The binder covers a surface of a eukaryotic 3-hydroxyacyl-CoA dehydrogenase made up of an exposed strand near the N-terminus, the helix that follows it, and neighbouring helices and loops. The starting design has 63 residues and lays its first strand alongside the target's strand. All structures and binding outcomes here come from computation, not measurement.

Target: MKLVEVIRTDATDPKIFEACKQWVLDIGKHPVSCKDTPGFIVNRLLVPYLAQAISLYERGDATKEDIDVSMQFGAGHPMGPITLADYVGLDTTLFILEGWVRDHPNEPAFFVPEIVRKKVAEGKLGRKTGEGFYKWDGDKRL

Starting binder: KLQEVELNFPNTEEDYPKHPDAPLSGKFVLEFEVDDDESDEEMLEKLKKALKEVKKEVDEYDN

In silico complex, binder last:
């Protein structure tokens, strides 16, 4: 882990906030600042991105393999989004998206691709169950 | 007065091969009372105590 998101509320004393950022530097990590918002920075952007990639696949606009390769070579991501969804676990992804849709019903970025619901209902939760979007042999995507 | 700050340690795409069962992130909520008459030093000492516990968890995860 390289990054630490330091989250403040309206009540957080600025001296406490700055001391937390310095503590993050002192332990050899990189601090960033964020207000208390769903998913903060990384997951606020990443989880809806996974949903969009899954929707692209579900609509039939591209294959899951080409979506993953496109983000690896085209955007420099270490792992493509469909593969990452299987690593994270489709149950975890579903739980988060359902909570955000419930709590923020007017945010169009928060939605649940139906294929995720279907795969979770079928017990295809990703790498940890041997199948999600892909089949897995341990950590090896087949 | 209640003080609150959160520290969130998001796992990245690079972390998952090393920690395949990791959650999306590790989150710590630091809460402590600070009286109106406490000095900045007293307030920051409370924070330091809370951060010691977070450091133990971070060290364990990184190892």
């Amino acid at each position: 882990m390289k990054l630490v998101e330091v989250i403040r509320t309206d009540a957080t004393d600025p001296k406490i906030f700055e001391a937390c950022k310095q503590w993050v530097l002192d332990i050899g990590k990189h601090p960033v600042s964020c207000k208390d918002t769903p998913g903060f920075i990384v997951n606020r952007l990443l989880v809806p991105y996974l949903a969009q990639a899954i929707s692209l696949y579900e609509r039939g606009d591209a294959t899951k393999e080409d979506i993953d390769v496109s983000m690896q070579f085209g955007a420099g991501h270490p792992m493509g989004p469909i593969t990452l969804a299987d690593y994270v676990g489709l149950d975890t992804t579903l739980f988060i998206l359902e909570g955000w849709v419930r709590d923020h019903p007017n945010e169009p970025a928060f939605f649940v691709p139906e294929i995720v619901r279907k795969k979770v209902a079928e017990g295809k939760l990703g790498r940890k169950t041997g199948e999600g979007f892909y089949k897995w042999d341990g950590d090896k995507r087949l | 007065k209640l003080q609150e700050v959160e520290l969130n340690f998001p796992n990245t795409e690079e972390d998952y091969p090393k920690h395949p069962d990791a959650p999306l992130s590790g989150k710590f909520v630091l809460e402590f009372e600070v009286d109106d008459d406490e000095s900045d030093e007293e307030m920051l000492e409370k924070l330091k105590k809370a951060l010691k516990e977070v450091k133990k968890e971070v060290d364990e995860y990184d190892n």

Each design is made from the best so far, the incumbent, and compared with it.

## Design 1

The changes are V5T, K27F, F32E and Y61D. Binder V5 rests on target C20, K27 on target F40 and F32 on target I16, while Y61 has no stable contact. With these changes, the predicted complex seems far more loosely bound. No reliable pose emerges. Polar groups at positions 5 and 32 may suit the nonpolar target helix poorly, though no change is tested alone.

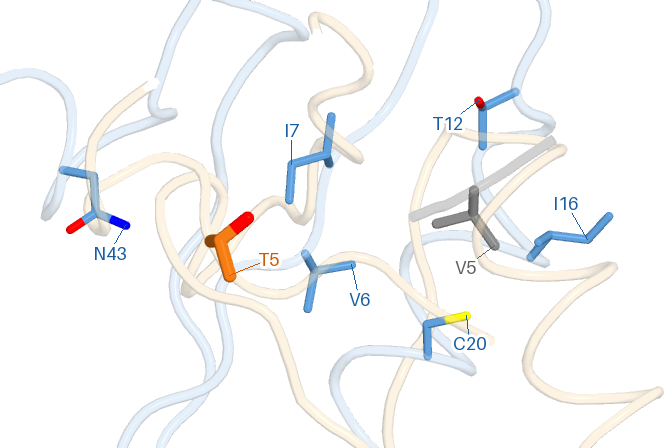
V5T is overlaid on the earlier pose near target I16 and C20, with the old side chain gray, the new orange and the target blue. In every panel, a dashed line is a polar contact in that particular model; the discussion ignores those that don't recur across predictions.

## Design 2

This design combines E6I and N11P. Binder E6 pairs its backbone with target I7 and lies near target D36; N11 has no lasting contact. The pair renders the binder more potent in the prediction, and both changes are kept. I6 preserves the pairing and adds packing on target F40, while P11 remains out of contact. Replacing a carboxylate near an aspartate plausibly relieves repulsion, although the proline may also contribute.

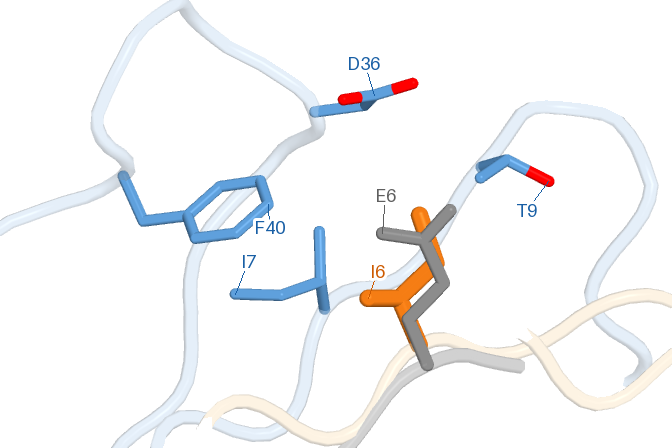
E6I is shown with target I7, D36 and F40.

## Design 3

Next come Q3I, E4L, I6F and D62R. Binder Q3 hydrogen-bonds to target D13, E4 to target T9, A11 and T12, and I6 to target I7; D62 forms a salt bridge with target K29. The variant is predicted to underperform the incumbent by a wide margin. The strand slips: I3 now pairs with target I7, L4 meets target V4, V6 and C20, and F6 reaches target W23. R62 touches target M1 and loses the salt bridge. The new hydrophobic pattern may encourage a poorer strand register.

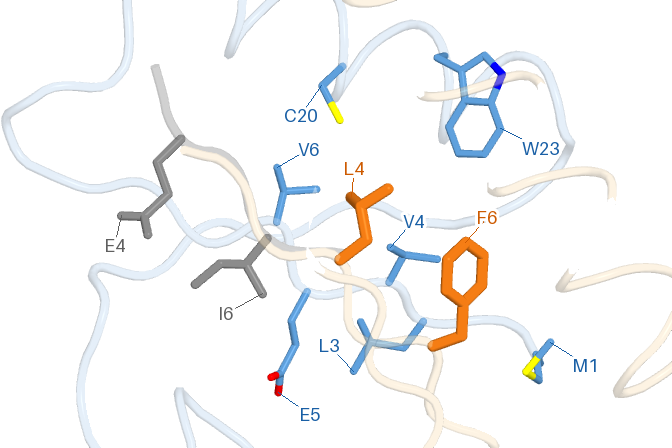
I6F and E4L are shown with the binders superimposed, near target V4, V6, C20 and W23.

## Design 4

The changes are E4K, E13Y, P17K and K48N. Binder E4 engages target T9, A11 and T12, and E13 lies against target P78 and M79. P17 grazes target D139, and K48 has no regular partner. Next to the incumbent, this variant is predicted to bind better, and all four changes carry forward. Y13 adds target L84, K17 packs on target M79 and Y87, K4 retains only the bond to target T12, and N48 stays clear. Fuller coverage of this nonpolar patch is one possible explanation.

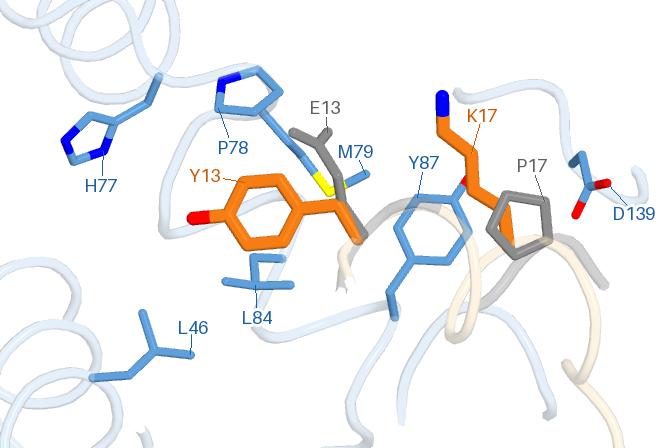
E13Y and P17K are shown with target P78, M79, L84 and Y87.

## Design 5

F32P and D40T replace binder residues that touch target I16 and form a salt bridge with target K15, respectively. With both applied, predicted binding is reduced. P32 loses its contact, and T40 touches target K15 without pairing charges. Either loss could matter, and proline, lacking a backbone NH, may also disturb the binder's second strand.

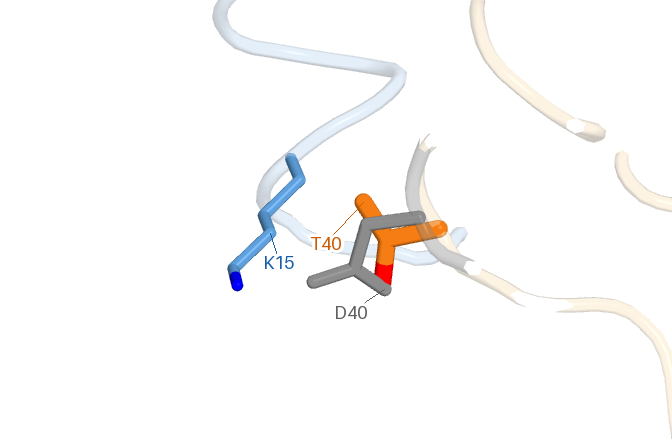
D40T is shown beside target K15.

## Design 6

This design carries Q3T, L7K, P10Y and L44M. Binder Q3 bonds to target A11 and D13, L7 packs on target V4, V6, C20 and W23, and P10 on target L3, E5 and V42. L44 skims the target helix. The combination is predicted to be strongly unfavorable for binding. T3 loses the hydrogen bonds, and K7 retains only target W23. Y10 gains backbone pairing with target L3, and M44 meets target A19. A charge in the hydrophobic site of L7 is a likely liability.

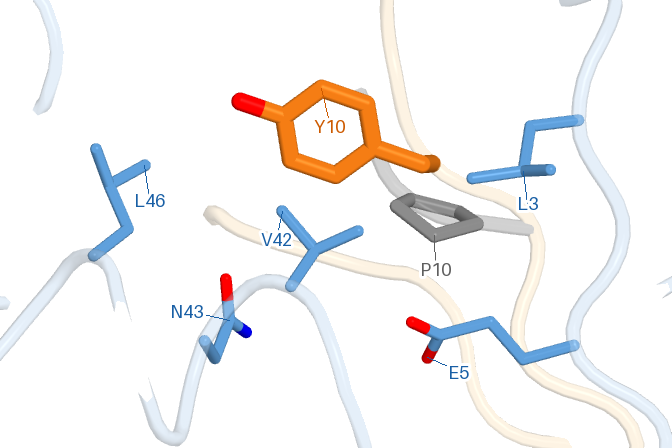
P10Y is shown with target L3, V42 and L46.

## Design 7

The changes are K4E, Y13P and K17A. Binder K4 bonds to target T12, Y13 covers target P78, M79 and L84, and K17 touches target M79 and Y87. The predicted complex seems about as tightly bound, so the incumbent stays. E4 regains target T9 and A11, P13 keeps target M79 and L84, and A17 keeps target Y87. Large side chains appear dispensable at 13 and 17, unless the restored bonds compensate.

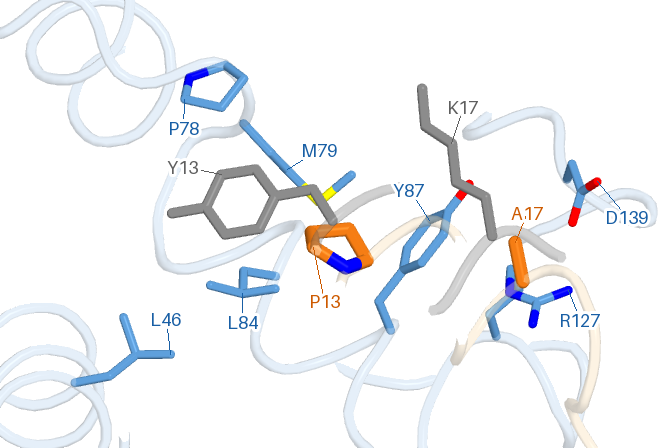
Y13P and K17A are shown with target M79, L84 and Y87.

## Design 8

Here K4E accompanies P10V, Y13D and D62E. Binder K4 touches target T12, P10 target L3, E5 and V42, Y13 target P78, M79 and L84, and D62 target K29. The set leaves predicted potency essentially unchanged. V10 gains backbone pairing with target L3, D13 bonds to the backbone of target M79, and E62 adds target M1 while keeping its salt bridge. These gains and the restored E4 contacts may offset the lost aromatic packing.

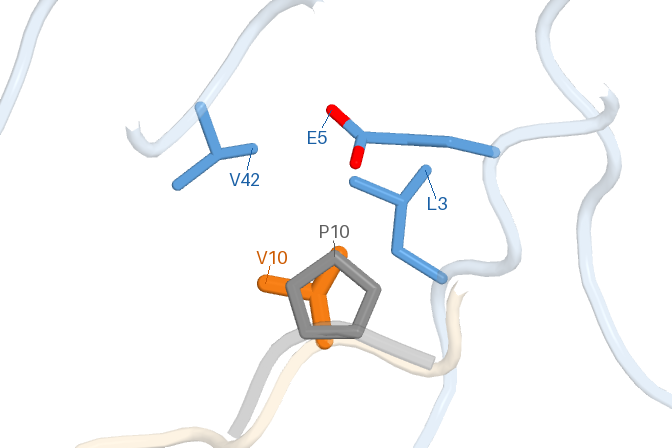
P10V is shown with target L3, E5 and V42.

## Design 9

L24F, G26L and A50L alter binder positions with no stable target contact in the incumbent. The variant is predicted to outbind the incumbent, and all three changes are adopted. F24 packs on target N43, V47, V88, T92 and I96, L26 meets target M1, and L50 makes no contact. Added nonpolar burial probably helps, but the credit cannot be divided among the three.

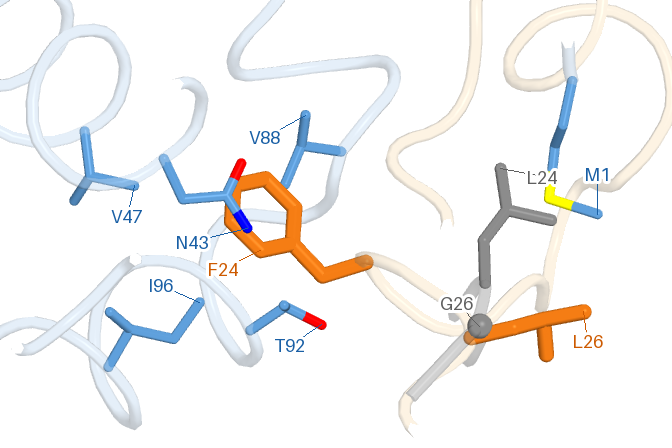
L24F and G26L are shown with the binders superimposed, near target M1, V47, V88 and I96.

## Design 10

P10V is paired with Y16I. Binder P10 sits on target L3, E5 and V42, and Y16 on target L84, Y87 and V88. Next to the incumbent, the variant is predicted to bind about equally well. V10 again pairs with target L3, while binder I16 retains only target Y87. Either the effects cancel or both are small.

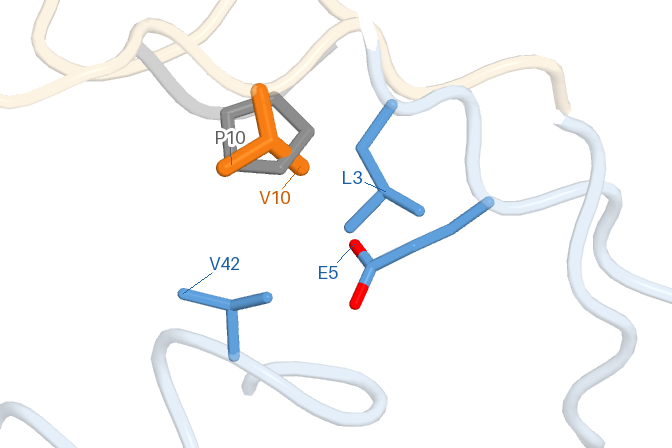
P10V appears beside target L3, E5 and V42.

## Design 11

The changes are V5I, P10V and P23A. Binder V5 packs on target T12, I16 and C20, P10 lies by target L3, and P23 has no steady partner. With these applied, predicted binding is maintained. I5 reaches target V6 and F17 as well, V10 adds its backbone bond, and A23 stays clear. Position 5 seems to have room for a larger aliphatic group, without evident benefit.

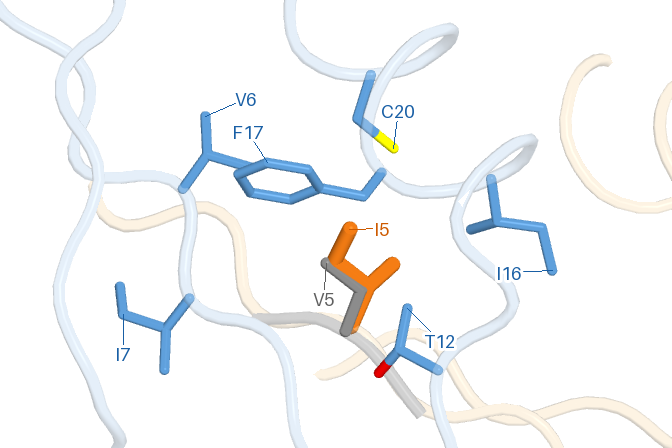
V5I is shown with target V6, I16, F17 and C20.

## Design 12

This design combines L7Q, F9S and F32Y. Binder L7 and F9 both pack on target V4 and W23, among other residues, and F32 touches target I16. The set is predicted to be strongly unfavorable for binding. The complex has no dependable pose. Making two neighbouring hydrophobic anchors polar probably undermines the central interface, though Y32 may share the blame.

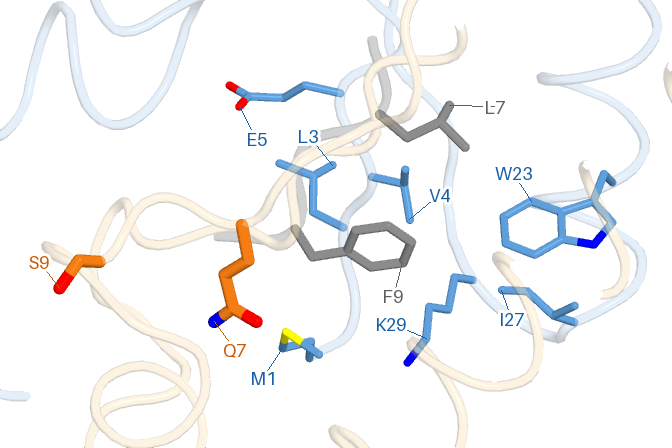
L7Q and F9S are overlaid on the earlier pose near target V4, W23 and K29.

## Design 13

The changes are I6A, L7Q, Y13W and L44T. Binder I6 touches target I7, L7 target V4, V6, C20 and W23, Y13 target P78 and M79, and L44 target I16. With these changes, the predicted complex seems far more loosely bound, and its pose is uncertain. All three designs with a polar residue at 7 fare much worse, which implicates that position without isolating it.

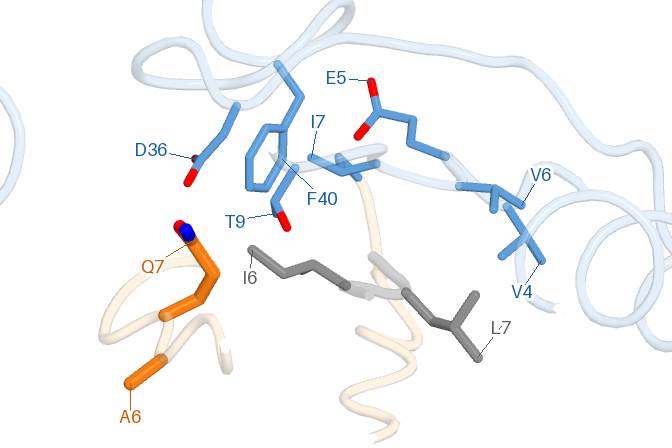
L7Q and I6A are overlaid on the earlier pose near target V4, V6 and I7.

## Design 14

P10V now accompanies D21E. Binder P10 contacts target L3, E5 and V42, while D21 has no persistent contact. The pair renders the binder neither more nor less potent in the prediction. V10 pairs with target L3, and E21 touches target K128. Valine supplies the backbone NH that proline lacks, yet no design containing it comes out ahead.

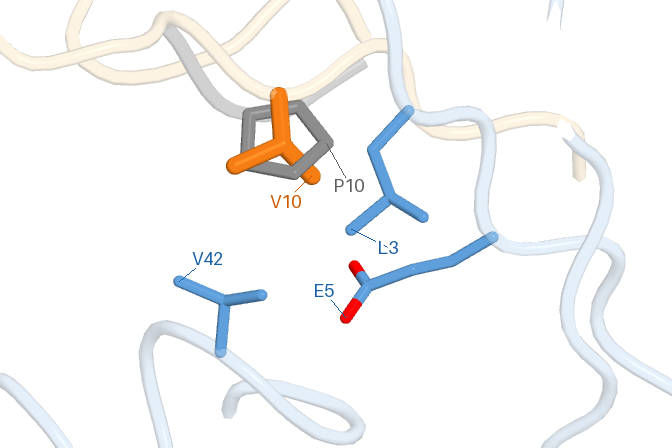
P10V is drawn against target L3, E5 and V42.

## Design 15

The changes are P20Y and K55I. Binder P20 brushes target R127, and K55 packs on target I27. The variant is predicted to match the incumbent. Y20 packs on target R127 and K128 and bonds to the backbone of target G138, while I55 adds target W23. Binder Y16 loses target Y87, but the contacts do not clearly explain the absence of a gain.

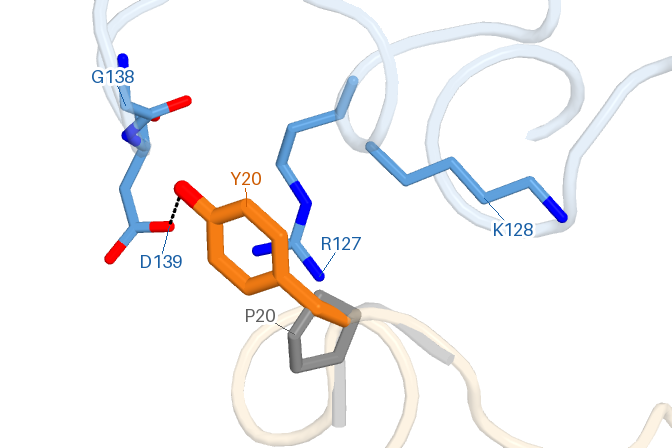
P20Y is shown with target R127, K128 and G138.

## Design 16

This design carries T12V, K17L, L44V and L51I. Binder T12 grazes target K2, K17 touches target Y87, L44 target I16 and L51 target W23. Next to the incumbent, the variant is predicted to bind worse. V12 skims target V42 and L46, L17 moves to target M79, V44 moves to target A19, and I51 keeps target W23. The contacts offer no clear cause; β-branched residues may fit the binder's helices less well.

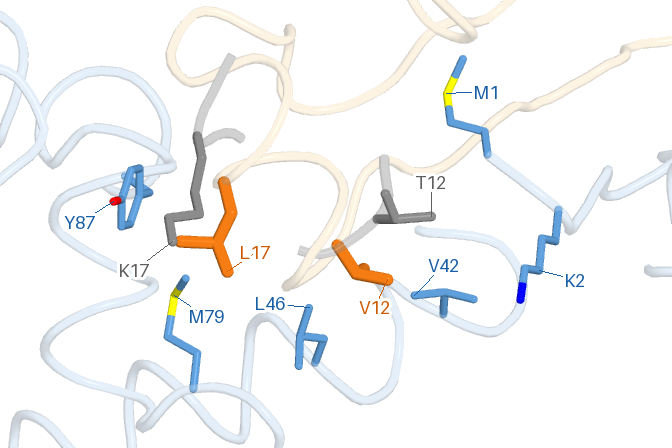
K17L and T12V are shown with target K2, V42, M79 and Y87.

## Design 17

The changes are N8D, F24L and D62E. Binder N8 hydrogen-bonds to target E5, F24 covers the patch around target V88, and D62 engages target M1 and K29. With these applied, predicted binding is maintained. D8 keeps its backbone pairing despite the like charge of target E5, L24 packs on target V88, T92 and I96, and E62 preserves the salt bridge. An aromatic ring at 24 therefore seems unnecessary.

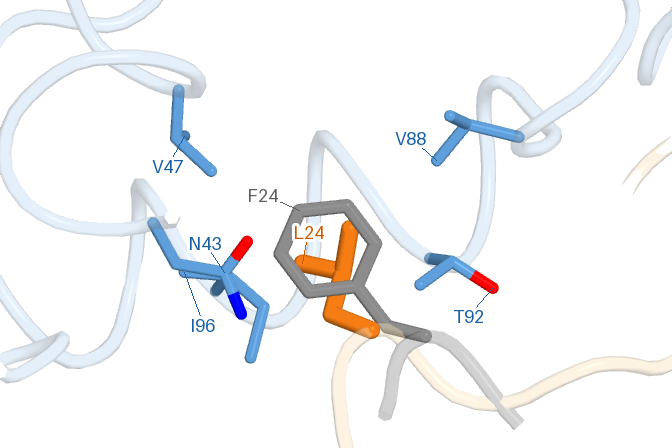
F24L is shown with target N43, V88, T92 and I96.

## The resulting binder

Design 9 is the best overall, predicted to bind far better than the start, with a confidently modelled interface. It carries E4K, E6I, N11P, E13Y, P17K, L24F, G26L, K48N and A50L.

Final binder: KLQKVILNFPPTYEDYKKHPDAPFSLKFVLEFEVDDDESDEEMLEKLNKLLKEVKKEVDEYDN

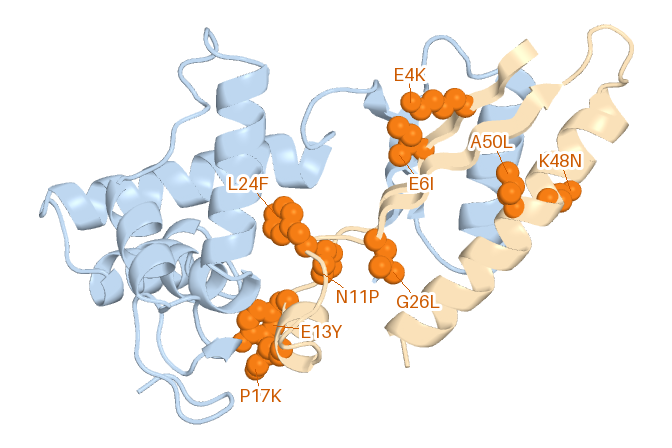
The final complex has the target in pale blue, the binder in pale orange and the changed side chains as orange spheres.

The predictions favor a binder strand whose positions 6 and 8 pair with target I7 and E5. Its side chains at 5, 7 and 9 are best kept hydrophobic against target V4, V6, I16, C20 and W23, and isoleucine appears preferable to glutamate at 6, near target D36. Binder F32 and nonpolar residues at 43, 44, 47, 51 and 54 cover the target helix, flanked by acidic residues at 40 and 62 facing target K15 and K29.

Leucine or phenylalanine suits position 24, near target V88 and I96, while positions 10, 13, 16, 17 and 20 tolerate some variation. The predictions argue against polar replacements at 5, 7 and 9, substitutions that shift the strand register, and replacing F32, although each warning rests on changes made in combination.